Designing a minibinder against a bacterial RelE/StbE toxin

A surface that mixes hydrophobic and charged side chains poses a double problem: a binder has to cover the greasy parts while leaving each charge with either water or a partner. The site here is such a surface, with isoleucine, leucine and methionine lying among aspartate, lysine and arginine. It belongs to a bacterial type II toxin-antitoxin system mRNA interferase toxin of the RelE/StbE family.

The target sequence is: MGYTEYGIVGPVMWEIYEHRRASKSLDRLPLELLKRYEKWKDIVRISGPAGLRLIKGFHDERLQGESDGHRSSRLNAQYRVIYKVQEQRVLVVIMDVTAHDYRRQ

The starting design, a 90-residue minibinder, is: MDKKEFKKIIKKMKKEVIDGGEFVEELAKELLKKMEGNIDKKEKKNVEIALRILLFLADPGESKDADKEKVFEKVEKALSKIFEKMIKNQ

In silico complex, binder last:
Amino acid sequence: MGYTEYGIVGPVMWEIYEHRRASKSLDRLPLELLKRYEKWKDIVRISGPAGLRLIKGFHDERLQGESDGHRSSRLNAQYRVIYKVQEQRVLVVIMDVTAHDYRRQ
Amino acid sequence: MDKKEFKKIIKKMKKEVIDGGEFVEELAKELLKKMEGNIDKKEKKNVEIALRILLFLADPGESKDADKEKVFEKVEKALSKIFEKMIKNQ
């Protein structure tokens, strides 16, 4: 991962690290959701987390309150990817994949 | 593969993706085949990721709400960078 010395350069591929909590959740997901998650990860890899906003069905949003600094994308009506962005490392850290409703309050 | 041929394939892929084309997979396989012998394993993996996104964009059931042109632009930039690196190493 890195950047070049030359001015405005297209993105280097982003890396994804899955936190242990997320890995455990992923082990229990139905195949259809895992396929959607793999496509979500491919978008992040090629275009960075900003690319998720180009796909409105992900409903990518910043979380607030105790989850400040984290973001959420929907895989479907029930499941969300909770993640944070480490811009300097060109890295997205997946914190959890959960059916929990984070938008209350 | 030279720059003109690369750009021609990319242009065809864009048309197929935007118009809901049937031939995105065929074009993706052609591009990968023409590049794979001239790029390392890491860049080949990145090309494969880029091409999977194009297949996603071409699937109306999965990409209905996507800004296809903007996502394609991101993919094209990534592929172009890999291509330029490939030419430099020849």

All structures and binding changes described here are computed predictions, not experimental observations.

At the start, the binder's third helix sets N46 against target M13, I49 against target D42 and R45, I53 against target D42, I43 and I46, and F56 against target K39 and I55. Binder R52 forms a salt bridge with target D42. In the following loop, binder E62 pairs with target K39, while binder D65 and D67 make backbone hydrogen bonds to target K56 and L54, respectively. The fourth helix covers target G10, I46, S47 and L54. Each candidate adds binder substitutions to the best design so far, the incumbent, and is compared with it.

When introduced into this binder, I49L, L51F and R52K are predicted to impair binding severely. The candidate has no reliable placement on the target. Lysine keeps the charge at binder position 52 but lacks arginine's reach and forked tip, which may matter for pairing with target D42. Reshaping binder I49 could equally be responsible, so the cause stays open.

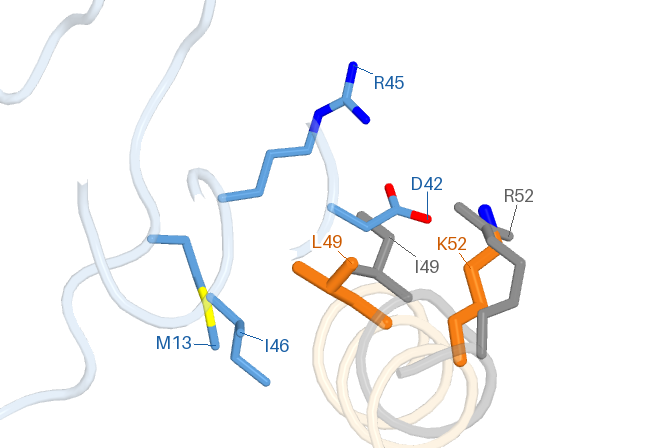
Binder I49L and R52K near target M13, D42, R45 and I46, with old side chains gray, new ones orange and target residues blue. In every panel, a dashed line is a polar contact in that particular model; a bond that most other predictions lack is treated as absent in the text.

The A50V, V75F and K81A candidate is assessed next, and its predicted binding is far weaker than the incumbent's. Binder A50 and V75 only graze target I46, and K81 rests on target G10. Enlarging both residues beside that isoleucine may crowd it, although no dependable complex emerges to confirm this.

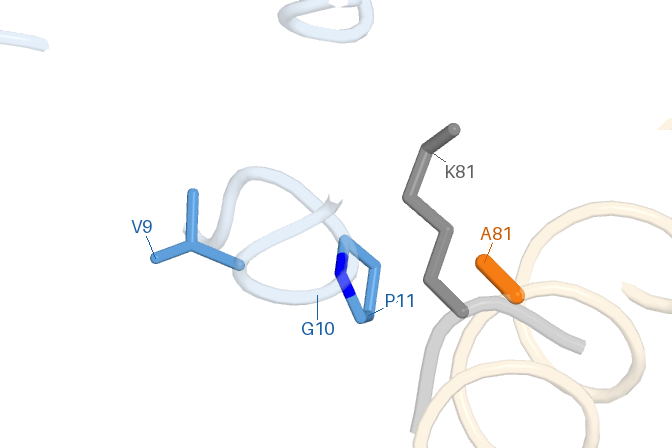
Binder K81A beside target V9, G10 and P11.

Binding after K42R, R52M and D65T is computed to be much weaker. Methionine cannot replace the salt bridge to target D42, and the branched threonine may bend the loop away from target K56. Binder K42 has no regular partner to lose. These are inferences from the old contacts, since the new arrangement is uncertain.

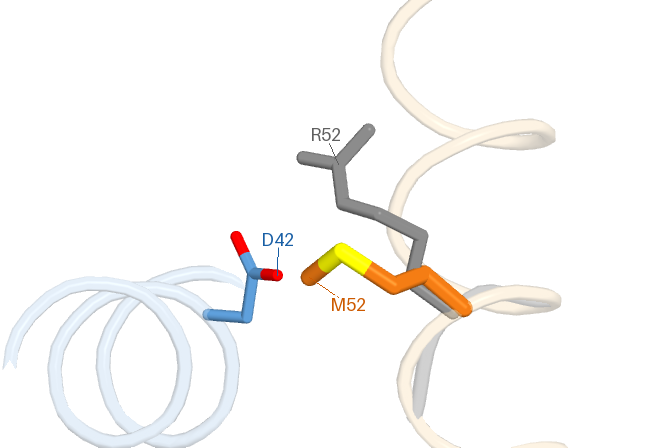
Binder R52M near target D42, overlaid on the incumbent's pose.

For binding to the target, K42W with V75M is predicted to be very harmful. Neither original residue makes much contact, and the candidate does not settle into a clear position. A longer side chain at binder position 75 might fit poorly beside target I46, but the contacts explain little here.

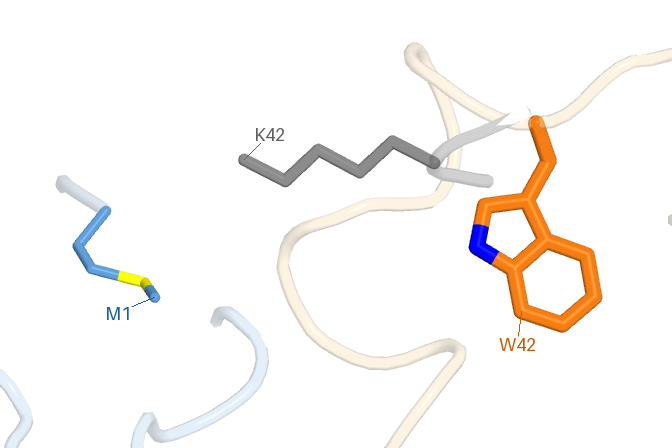
Binder K42W near target M1, overlaid on the incumbent's pose.

With E62Q and K70Y on the binder, modelled affinity falls sharply relative to the incumbent. Glutamine has roughly glutamate's shape but no charge to offer target K39, while tyrosine puts a rigid ring where a flexible lysine lies on target L54. Either could account for the lack of a well-defined complex.

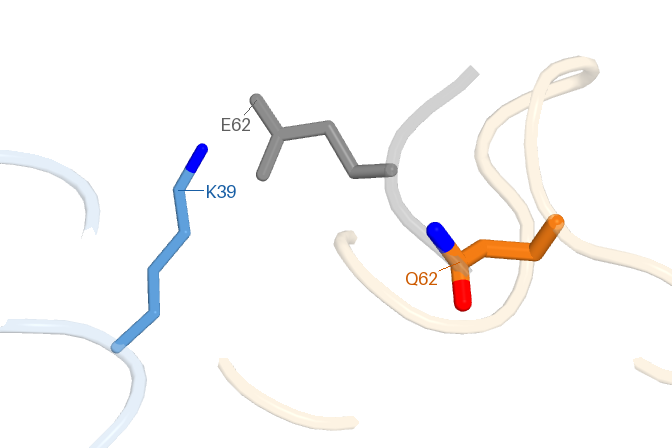
Binder E62Q near target K39, superimposed on the incumbent's pose.

Think of D65E with K70V as a large downgrade to predicted binding. Binder D65 bonds to target K56 through the backbone, which glutamate could also do, but aspartate's short side chain may help shape the loop. Valine may also fit target L54 less well than lysine does. The candidate's own contacts cannot be read with confidence.

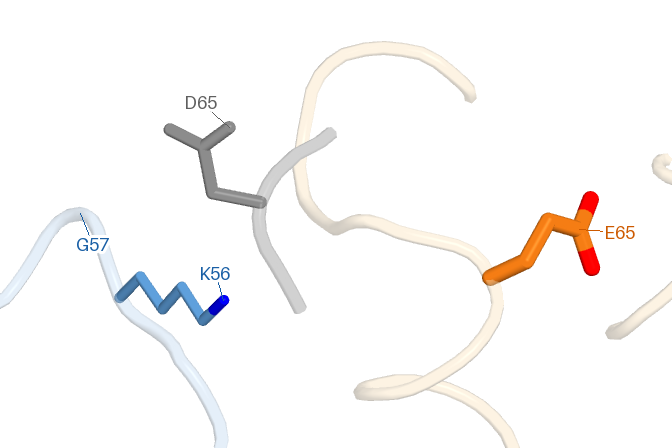
Binder D65E near target K56 and G57, overlaid on the incumbent's pose.

Introduced together, N46L and I49H are expected to impair binding greatly. Binder L46 still lies on target M13, H49 hydrogen-bonds to target D42 while touching R45 and I46, and binder A50 gains contact with target I46. These contacts do not explain the loss, and they show that a busier interface need not be a better one.

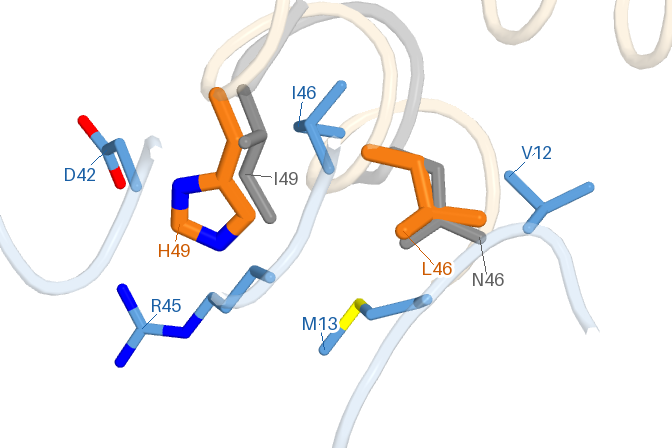
Binder I49H and N46L among target V12, M13, D42, R45 and I46.

For the N46V and I53R candidate, computed binding is much weaker than that of the incumbent. No convincing bound arrangement appears. Arginine could in principle pair with target D42, but binder position 53 also faces target I43 and I46, where burying a long, charged side chain is probably costly. A contribution from N46V cannot be excluded.

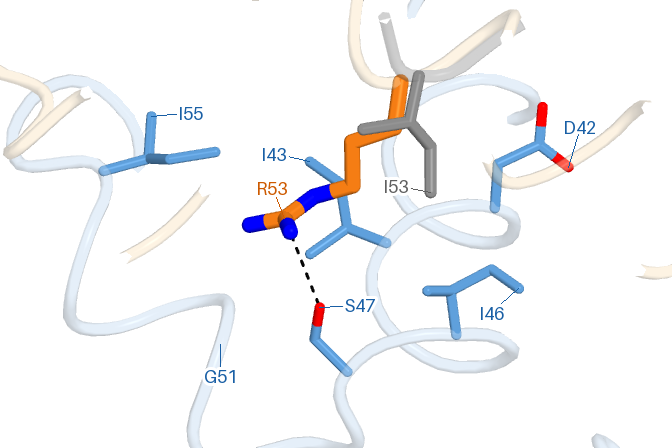
Binder I53R among target D42, I43, I46, S47, G51 and I55.

Binding after K42I and I53L is predicted to be far weaker. Leucine is about as large and greasy as isoleucine but branches one carbon farther out, so the loss of a defined complex may mean that target I43 and I46 are selective about shape. The accompanying removal of a binder lysine clouds that reading. The starting design remains the incumbent.

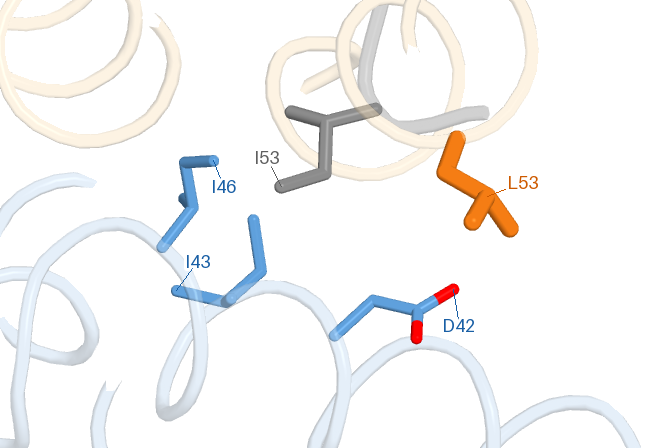
Binder I53L near target D42, I43 and I46, superimposed on the incumbent's pose.

For predicted binding, the combination of N46E, K74A and A78T is beneficial, and this candidate becomes the incumbent. Binder E46 keeps the contact with target M13, and T78 keeps that with target I46. Binder K74 lies across target S47 and L54, whereas alanine only skims I46 and S47. Elsewhere, binder I49 gains target M13 and binder F56 gains target I43. Trimming the lysine may let the third helix seat more closely, but no single substitution can take the credit.

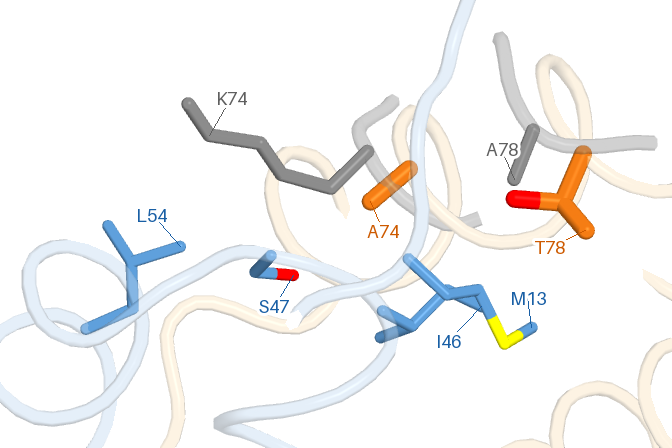
Binder K74A and A78T with target M13, I46, S47 and L54.

With D40T and L55Y on the binder, computed affinity rises, and both substitutions are carried forward. Neither position touches the target consistently, before or after. Binder E46 picks up target V12, while packing is lost between binder F56, D67 and K81 and target I43, L54 and P11, respectively. The contacts do not account for the gain, which could arise indirectly through the binder's own fold.

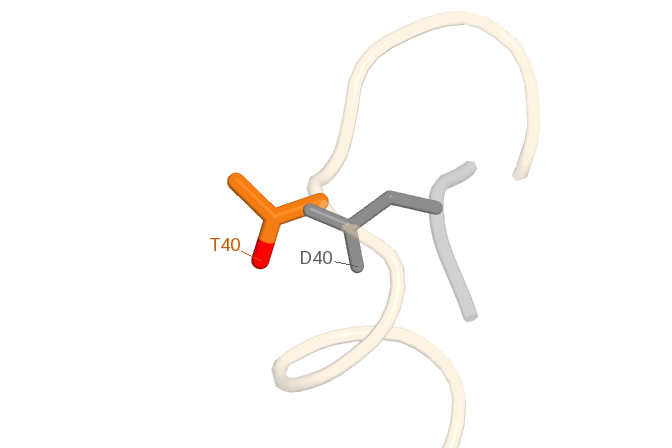
Binder D40T, with no target residue close enough to be drawn.

Think of K8E with I53V as an upgrade to modelled binding, and so as the new incumbent. Valine retains the contacts with target D42, I43 and I46. Binder F56 regains target I43 and A74 settles onto target S47, while T78 eases off target I46. Valine keeps isoleucine's branching next to the backbone with one carbon fewer, which may allow a snugger fit. K8E, in the first helix, makes no lasting target contact but could still contribute.

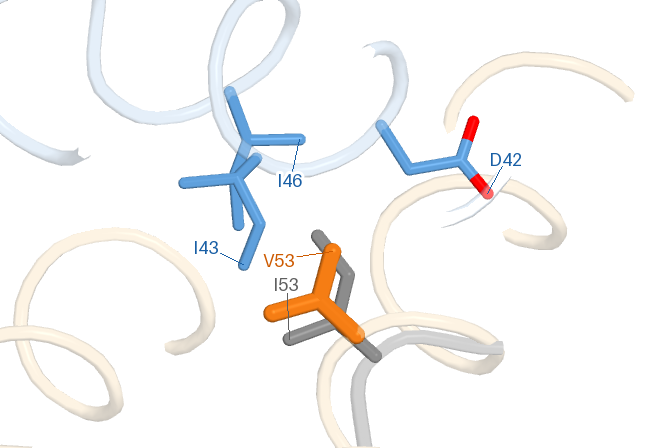
Binder I53V against target D42, I43 and I46.

When introduced into this incumbent, D65L and A66L are predicted to impair binding badly. Binder A66 brushes target L54 and I55 and sits between the residues that bond to the target's backbone. Adjacent leucines may distort this stretch of loop, outweighing any new hydrophobic contact, and the candidate finds no trustworthy placement.

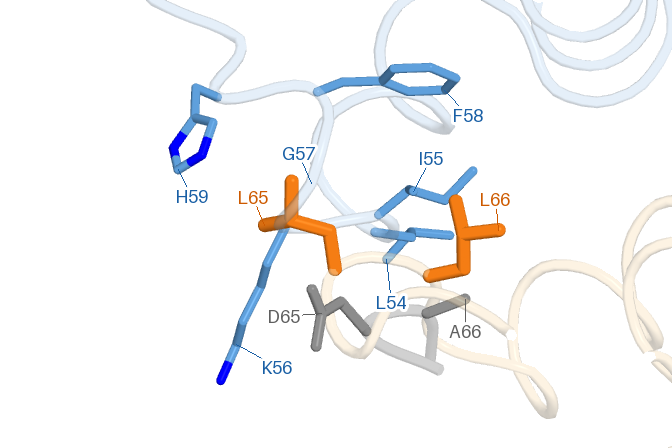
Binder D65L and A66L along target L54 to H59, overlaid on the incumbent's pose.

The candidate assessed here carries R52I and V53A, and its expected binding is far weaker than the incumbent's. Isoleucine cannot form the salt bridge to target D42, and alanine offers little to cover target I43 and I46. Neighbouring polar and hydrophobic anchors are probably weakened together, and the bound geometry becomes uncertain.

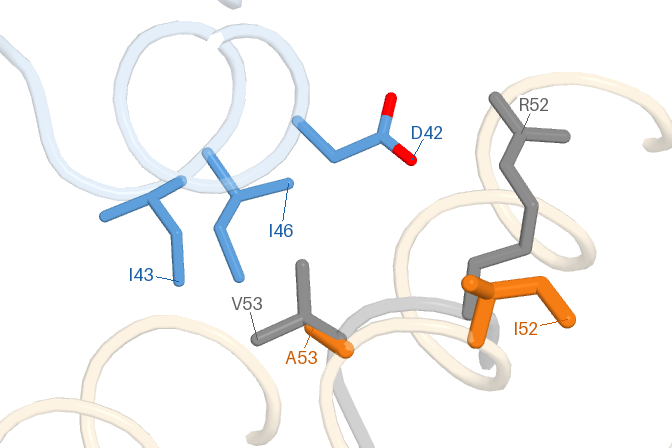
Binder R52I and V53A near target D42, I43 and I46, superimposed on the incumbent's pose.

Binding after I49D and K81I is predicted to be about the same, so the incumbent stays. Binder D49 keeps target M13 but stops packing against D42 and R45, and brings its negative charge close to target D42. Binder I81 covers target G10 and P11 more fully than the lysine. Binder R52 and T78 gain packing with target D42 and P11, respectively, while binder V75 loses target I46. Gains and losses may simply cancel.

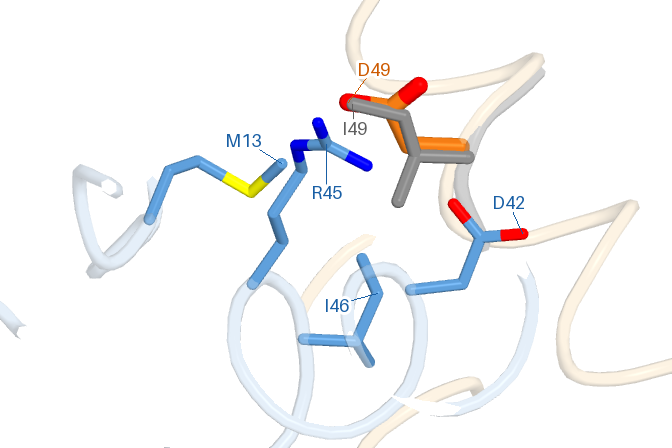
Binder I49D among target M13, D42, R45 and I46.

For binding to the target, V53F, E62D and A66I together are computed to be very harmful. The phenyl ring may be too large for the space beside target I43 and I46. Binder E62 by now bridges to both target R36 and K39, which the shorter aspartate may not reach, and isoleucine adds bulk to the loop. Without a credible complex, all remain possible causes.

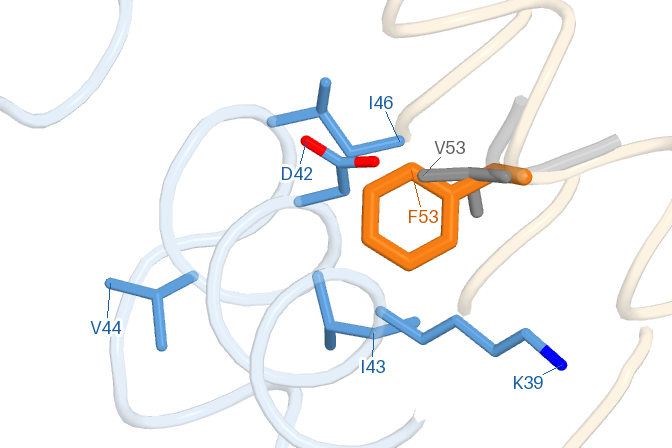
Binder V53F near target K39, D42, I43, V44 and I46, overlaid on the incumbent's pose.

With F23E and T78V on the binder, predicted affinity roughly matches the incumbent's, and neither is kept. Binder position 23 has no persistent target contact. Swapping threonine's hydroxyl for a methyl turns glancing contacts with target M13 and I46 into packing against V12 and I46, yet this added hydrophobic contact brings no evident net benefit.

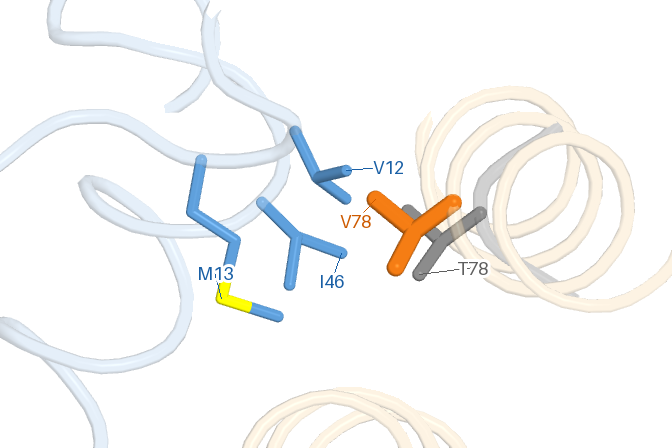
Binder T78V beside target V12, M13 and I46.

Think of K42E, I49R and V53I as a steep downgrade to expected binding. Arginine replaces a hydrophobic residue lying on target M13, D42 and R45, and may be repelled by that target arginine, though the new geometry is unresolved. Isoleucine at binder position 53 supports a defined complex in earlier incumbents, so its return seems unlikely to explain everything.

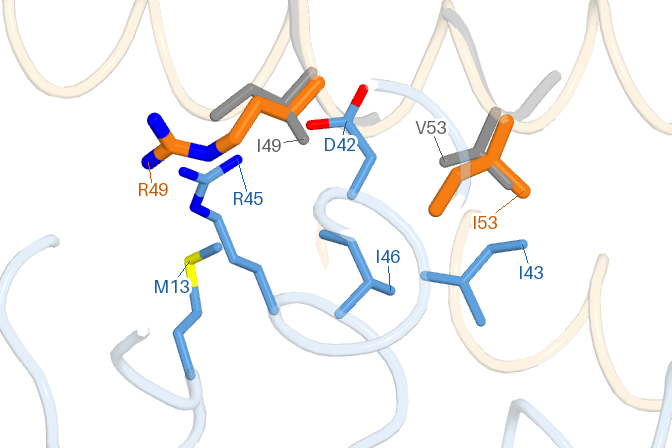
Binder I49R and V53I among target M13, D42, I43, R45 and I46.

When introduced together, D67N, A74L and I82V have essentially no effect on predicted binding, and the incumbent is retained. Binder N67 preserves the backbone hydrogen bond to target L54, which needs no side-chain charge. Binder L74 reaches target L54 as well as I46 and S47, and position 82 stays out of regular contact. Binder R52 gains packing against target D42, perhaps offset by binder V75 losing target I46.

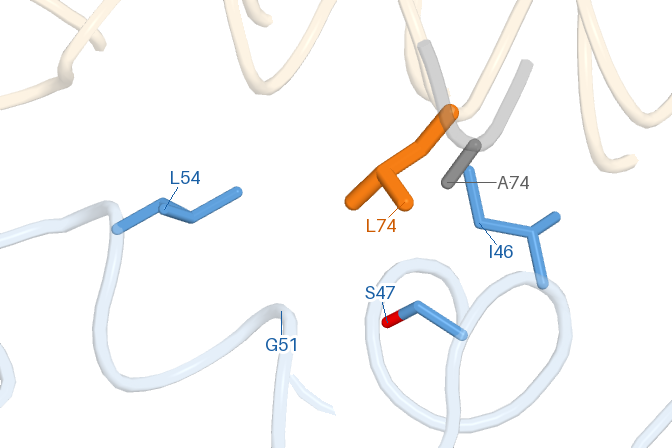
Binder A74L beside target I46, S47, G51 and L54.

The best design overall carries K8E, D40T, N46E, I53V, L55Y, K74A and A78T. Its interface is modelled with confidence, and it is predicted to bind far better than the start.

Its sequence is: MDKKEFKEIIKKMKKEVIDGGEFVEELAKELLKKMEGNITKKEKKEVEIALRVLYFLADPGESKDADKEKVFEAVEKTLSKIFEKMIKNQ

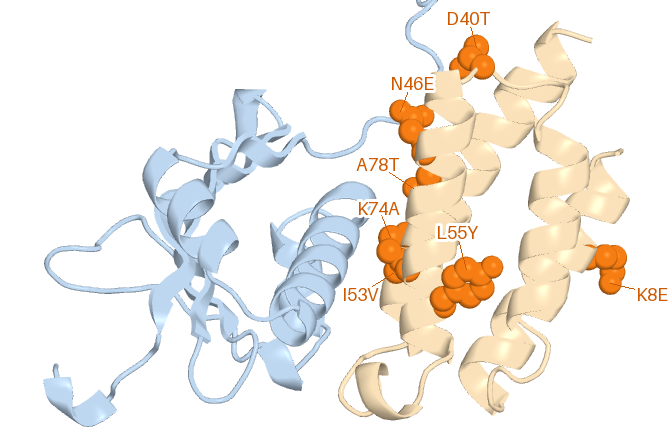
The whole final complex, with the target pale blue, the binder pale orange and the side chains that differ from the start as orange spheres.

For this target, the predictions favor a compact hydrophobic centre flanked by matched charges. Binder position 53 suits a small, beta-branched residue against target I43 and I46, with valine in the best design. Around it, binder F56 covers target K39, I43 and I55, binder V75 meets target I46, and binder K70 and V71 lie on target L54. Binder R52 pairs with target D42, and binder E62 with target R36 and K39. The loop from binder D65 to D67 supplies backbone hydrogen bonds, and fares best with aspartate at 65 and alanine at 66.

The edges allow more freedom: binder position 74 accepts alanine or leucine, and 78 threonine or valine. Beside target M13, the best design has E46 and I49, although aspartate at 49 is tolerated alongside K81I. The predictions argue against replacing binder R52, E62, D65 or K70, enlarging A66 or V75, and putting alanine, leucine, phenylalanine or arginine at 53. Each warning rests on combined substitutions, so the safest course is to preserve the central fit, the salt bridges and the loop's shape together.